# A helical minibinder against a kinesin light chain

Let's begin with a tyrosine. It sits on a helix of our target, a kinesin light chain from Rotaria, offering a ring to lean on and a hydroxyl for hydrogen bonds. Our starting binder, a 66-residue pair of helices, lies right across it.

Here is the target, possibly one domain of the full protein: MGDYSKALEFYQKALKIYEISRPPNHPELAGSYNNIGSVYNNMGDYSKALEFYQKALKIDEISQPSTHPDLATSYNNIGDVYNSMGDYSKALEFHQKALKIRENALPPNHHDFAQSYNNIGMVYSGKGDYSKALSFLEKALVIFQKSLAPNHLHIKMVTNSIDDVKKKM

And here is the starting binder: PSEEERRYRDRLFSEVDRAIQRAIELLAFLHATEGSGSNEAERRAAREQLEAEFAELQRLLEELEQ

Co-folded model of the target and the binder:
Amino acid sequence: MGDYSKALEFYQKALKIYEISRPPNHPELAGSYNNIGSVYNNMGDYSKALEFYQKALKIDEISQPSTHPDLATSYNNIGDVYNSMGDYSKALEFHQKALKIRENALPPNHHDFAQSYNNIGMVYSGKGDYSKALSFLEKALVIFQKSLAPNHLHIKMVTNSIDDVKKKM
Amino acid sequence: PSEEERRYRDRLFSEVDRAIQRAIELLAFLHATEGSGSNEAERRAAREQLEAEFAELQRLLEELEQ
Repeated sequence: MGDYSKALEFYQKALKIYEISRPPNHPELAGSYNNIGSVYNNMGDYSKALEFYQKALKIDEISQPSTHPDLATSYNNIGDVYNSMGDYSKALEFHQKALKIRENALPPNHHDFAQSYNNIGMVYSGKGDYSKALSFLEKALVIFQKSLAPNHLHIKMVTNSIDDVKKKM
Repeated sequence: PSEEERRYRDRLFSEVDRAIQRAIELLAFLHATEGSGSNEAERRAAREQLEAEFAELQRLLEELEQ
């Protein structure tokens, strides 16, 4: 918790300097806004997290084609916040937007594609729909196993999530 | 400001962004493995890298403030 606040202090100082020297909506600000949004989300300040993720999304919409992976990242980030808030309907909406872009831009075994399945599975787990959660998490696991080393962190995380869901079934 | 100075400051901001991203990932790992005894070596390495990222961030901020 204190370590997230320390990261926030560093980033806010750098961002203030960066914004003074840049026009609004400069493309590199999108990455900065995504990072600070992630810090706020981990601290539980969802209102601030959404504020900064929306700033990043606006920049990406102006500067990127609608199929660009940066848009998928922005939608995924917003979906994560809604899931943390327990708004599973909106969480699914944004994660499905990210999945759609990734399906059109990435090969079937790309780990980012599988990350979208994992995120959707986690939303269904939060909703208590463990049957759907398991279905999506198992899809993600299959793709991660084909695209990543056997001891990769993502495989460990998905496997643990599957085990947790099975215990609740 | 000259184009060369602007490019230098852009590189510094990019380094700050990357260092923050690494710190966030390390913090997420440490939080996800809290209380687990089976990841002690990885947790120690992650704490060491996190401190290195904070030191790098401090250095980068000092450069930017000059």

Everything I say about structure and binding comes from computed models rather than measurements. Our tyrosine is the target's Y11. Each mutant carries one substitution and is compared with the parent, the best design so far.

## Along the binder's first helix

We start with L27→Y, replacing a leucine that rests against the target's D3 and Y4. This variant should bind about as well as the parent. The tyrosine keeps Y4, reaches A7 and hydrogen-bonds to the backbone of D3, while the binder's D10 loses its salt bridge to the target's R22. Gains and losses may cancel, and we keep leucine.

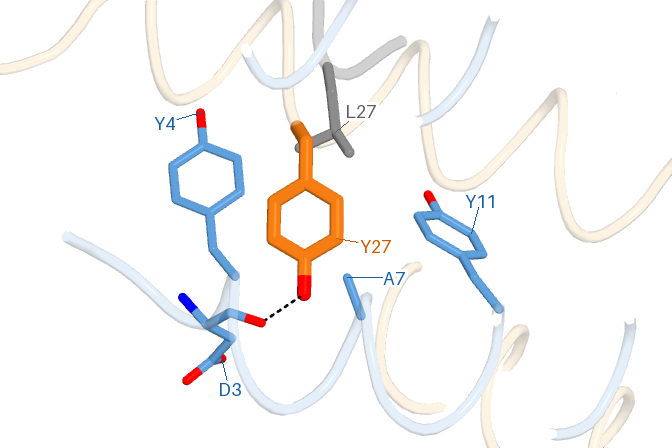
L27→Y near the target's D3, Y4 and A7, with the old side chain gray, the new one orange and target residues blue. In every panel, a dashed line is a polar contact in that particular model; only those that persist from model to model count as bonds in the text.

Next is F29→L, where the phenylalanine only grazes the target's L153. The complex is predicted to form about as readily. Leucine finds no lasting contact, but there was apparently little to lose. F29 stays.

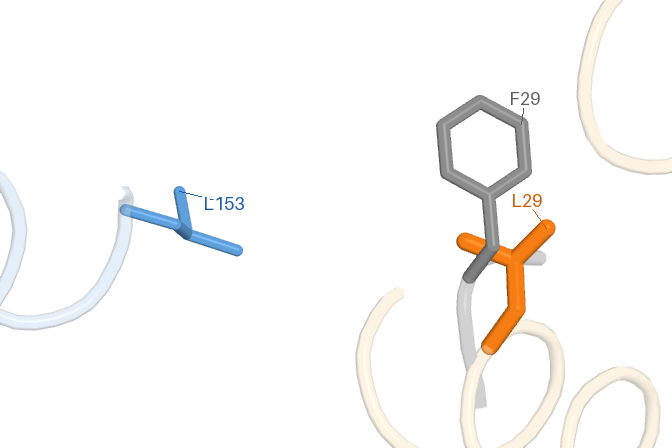
F29→L beside the target's L153.

D17→G removes an aspartate that lies against the target's Y11 and hydrogen-bonds to it. The predicted effect on binding: essentially none. Glycine merely brushes Y11 and N35, so that hydrogen bond seems dispensable. The parent stands.

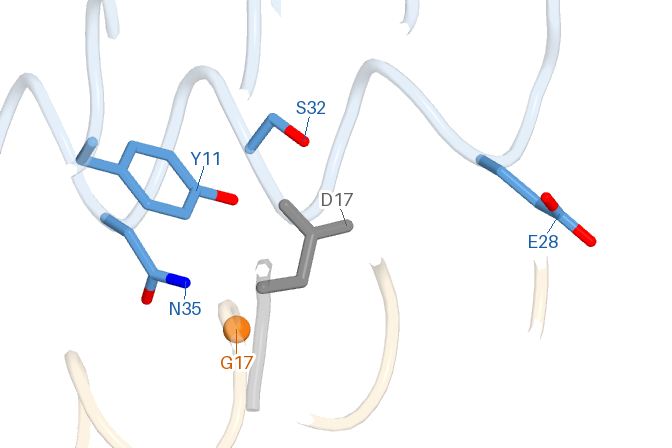
D17→G near the target's Y11 and N35.

F13→I replaces a ring resting on the target's A14 and Y18. In the models, this mutant performs like the parent. Isoleucine contacts Y18 and R22, with a backbone hydrogen bond to Y18. Either hydrophobic residue seems to serve, and we keep F13.

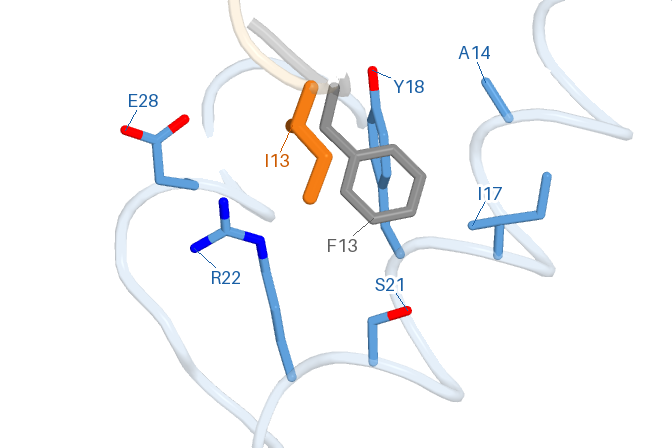
F13→I among the target's A14, Y18 and R22.

## Facing the target's Y11 and Y18

Now take I20→S, where the isoleucine sits against the target's A7, Y11 and N35. Once serine is introduced, the predicted interaction strengthens greatly. Serine still touches Y11 and adds a backbone hydrogen bond to it. Along the helix, the binder's F13 reaches the target's S21 and R22, and D17 bonds to Y18. Perhaps the bulky isoleucine kept the helix from settling. This mutant becomes the parent.

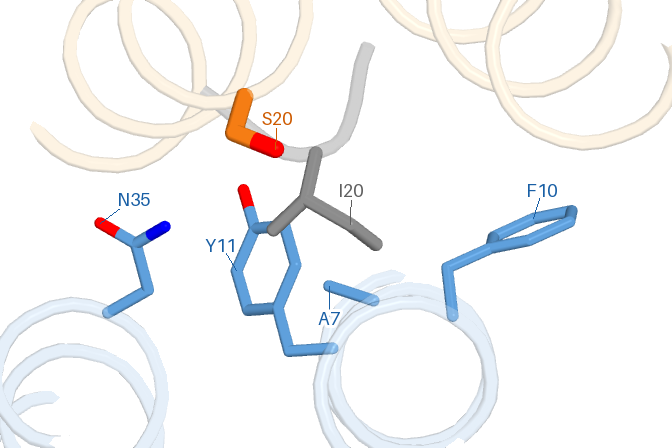
I20→S with the target's A7, Y11 and N35.

S20→A takes the hydroxyl off that serine beside Y11. The variant should bind as well as its parent. Alanine keeps both the contact and the backbone hydrogen bond, suggesting that small size matters more than the hydroxyl. We stay with serine.

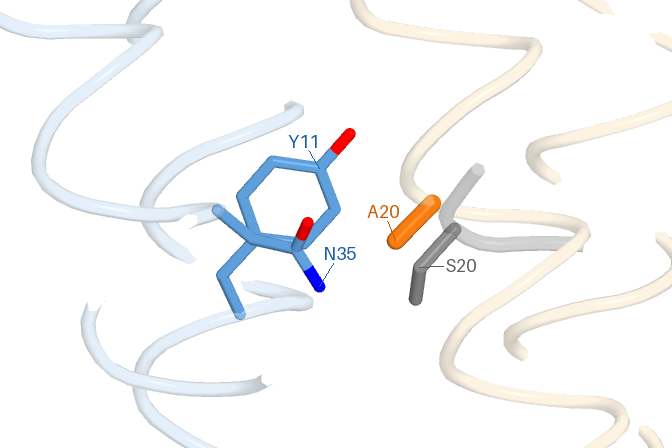
S20→A beside the target's Y11 and N35.

We return to D17→G, with the aspartate now bonded to the target's Y18 and near the like-charged E28. The complex is expected to form about as readily. Glycine hardly reaches Y18, and losing the bond may be offset by losing the repulsion. D17 remains.

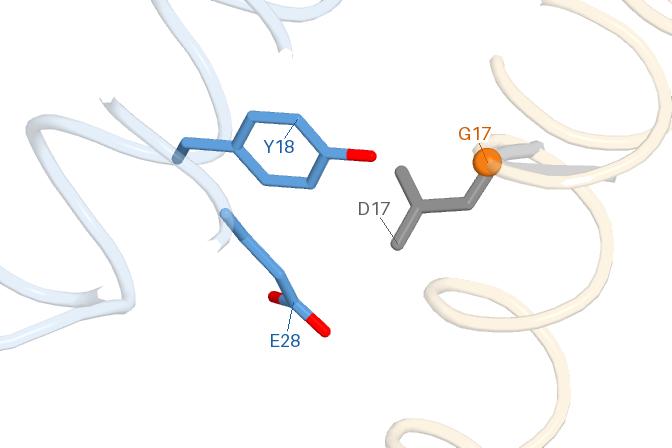
D17→G near the target's Y18 and E28.

D17→P replaces the same aspartate, with its bond to Y18. The predicted effect on binding: unfavorable. Proline makes only glancing contact with Y18 and N35. Since glycine is tolerated, the likely problem is proline itself, which lacks the backbone NH a helix needs. We leave it behind.

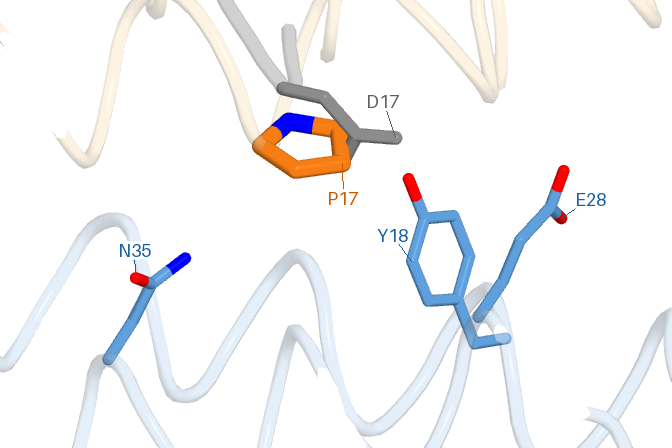
D17→P near the target's Y18, E28 and N35.

## Around the target's Y4, N42 and F10

H31→K changes a first-helix histidine that just skims the target's Y4 and N42. The binder bearing lysine outperforms the parent in the predictions. Lysine touches those residues just as lightly, so the contacts don't explain the gain. We carry K31 forward.

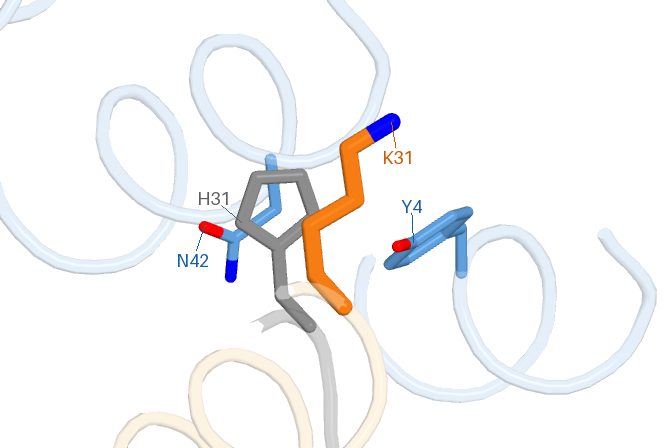
H31→K near the target's Y4 and N42.

On the second helix, L61→F replaces a leucine nestled among the target's F10, K13, A14 and I17. With this substitution, the modelled interaction weakens sharply. Phenylalanine meets the same residues, but the binder's L64 and E65 lose touch with I17. The larger ring probably props the helix away. Leucine stays.

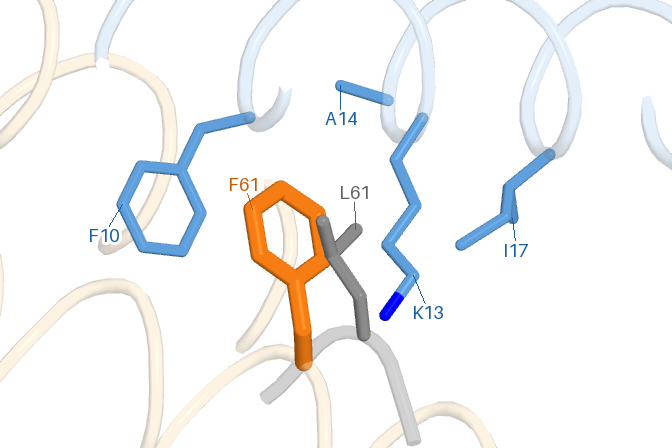
L61→F among the target's F10, K13, A14 and I17.

Back on the first helix, K31→I swaps out the lysine at the edge of Y4 and N42. This variant should bind far less tightly than the parent. Isoleucine actually makes fuller contact with both, although the binder's F13 loses the target's R22. More local contact need not mean a better design, and we keep lysine.

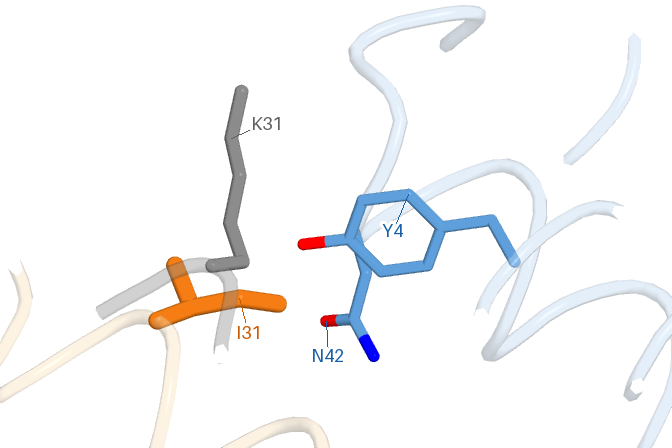
K31→I near the target's Y4 and N42.

K31→E reverses the charge at that same lightly touching position. The complex is predicted to form much less readily, even though glutamate hydrogen-bonds to Y4. Lysine beats histidine, isoleucine and glutamate, so a long, positive side chain may suit this spot, but no salt bridge appears to support that idea. K31 stays.

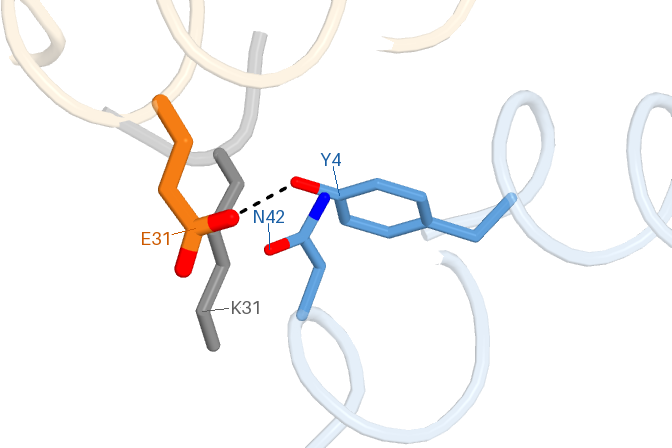
K31→E near the target's Y4 and N42.

L27→N revisits the leucine lying on the target's D3 and Y4. The computed effect on binding: unfavorable. Asparagine leaves both and only brushes N42, and the binder's E51 loses its salt bridge to the target's K6. Since leucine and tyrosine both serve, this position probably needs a sizeable nonpolar surface against Y4. We retain leucine.

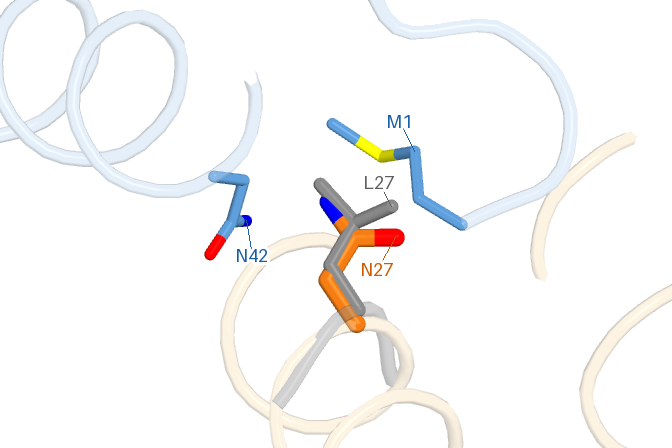
L27→N with the target's M1 and N42, the old binder laid onto the new pose.

## The target's N35 and the patch around L153

I24→N changes a first-helix isoleucine that contacts the target's Y11, N35 and S38. In the models, this mutant outperforms the parent. Asparagine stays against Y11 and hydrogen-bonds to it and to the backbone of N35, while the binder's D17 also bonds to N35. An amide can donate and accept hydrogen bonds, which plausibly suits these polar neighbours. This is our new parent.

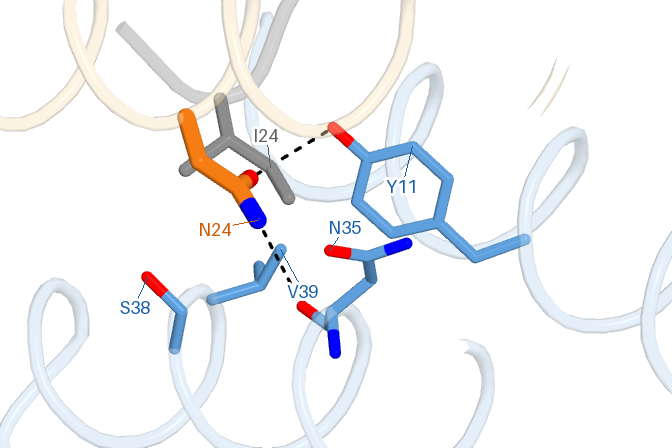
I24→N among the target's Y11, N35, S38 and V39.

In this background we try S20→A again, with serine now touching both Y11 and N35. The predicted interaction persists essentially unaltered. Alanine preserves those contacts and the backbone hydrogen bond, so the hydroxyl again looks optional. Serine stays.

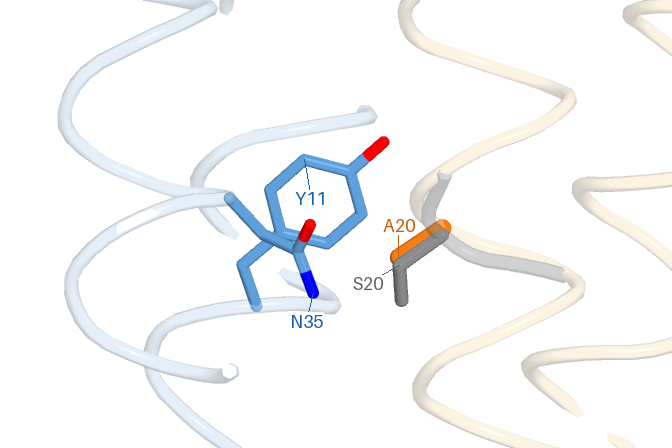
S20→A beside the target's Y11 and N35.

N39→F takes us to the loop between the binder's helices, where asparagine scarcely reaches the target's N160. The variant should bind more tightly than the parent. The ring settles against L153, K156, M157 and N160, and the binder's N24 gains a further hydrogen bond to N35. Covering the leucine, the methionine and the lysine's hydrocarbon stem probably gives the loop a hydrophobic anchor. We keep it.

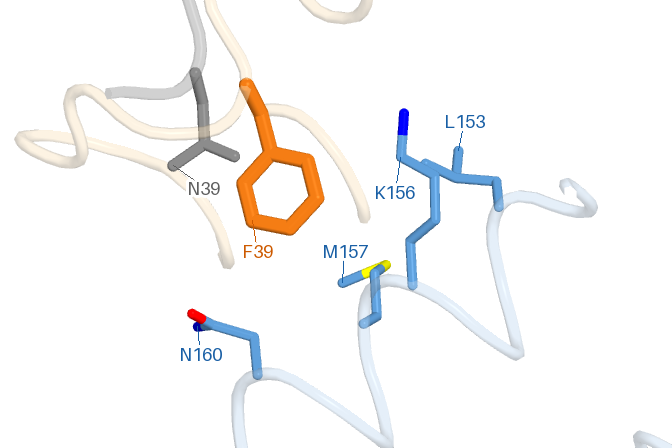
N39→F with the target's L153, K156, M157 and N160.

## The whole interface

The best design combines I20→S, I24→N, H31→K and N39→F. It is predicted to bind far better than the start, with a confidently modelled interface.

Here is its sequence: PSEEERRYRDRLFSEVDRASQRANELLAFLKATEGSGSFEAERRAAREQLEAEFAELQRLLEELEQ

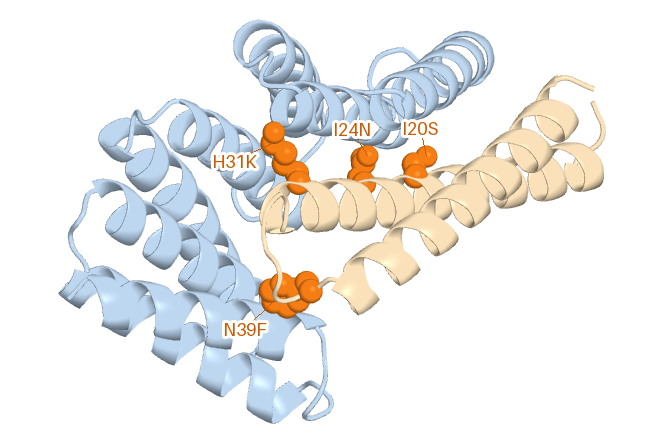
The final complex, with the target pale blue, the binder pale orange and side chains that differ from the start as orange spheres.

So what does this target want? Around its Y11 and N35, the predictions favor a small residue, serine or alanine, at binder position 20 and a hydrogen-bonding asparagine at 24. They favor hydrophobic side chains at 13 against Y18, at 27 against Y4, and at 39, where phenylalanine covers the L153 and M157 patch. Lysine is preferred at 31, for reasons that remain unclear.

On the binder's second helix, F54, L57, Q58 and L61 gather around the target's F10, while salt bridges join the binder's D10, E42 and E51 to the target's R22, K156 and K6. Of these binder positions only 61 is tested, and it prefers leucine to phenylalanine.

The predictions also argue against isoleucine at 20, proline at 17, asparagine at 27, and isoleucine or glutamate at 31. They favor side chains matched in size and polarity to their neighbours, since an extra contact alone is no guarantee of a gain.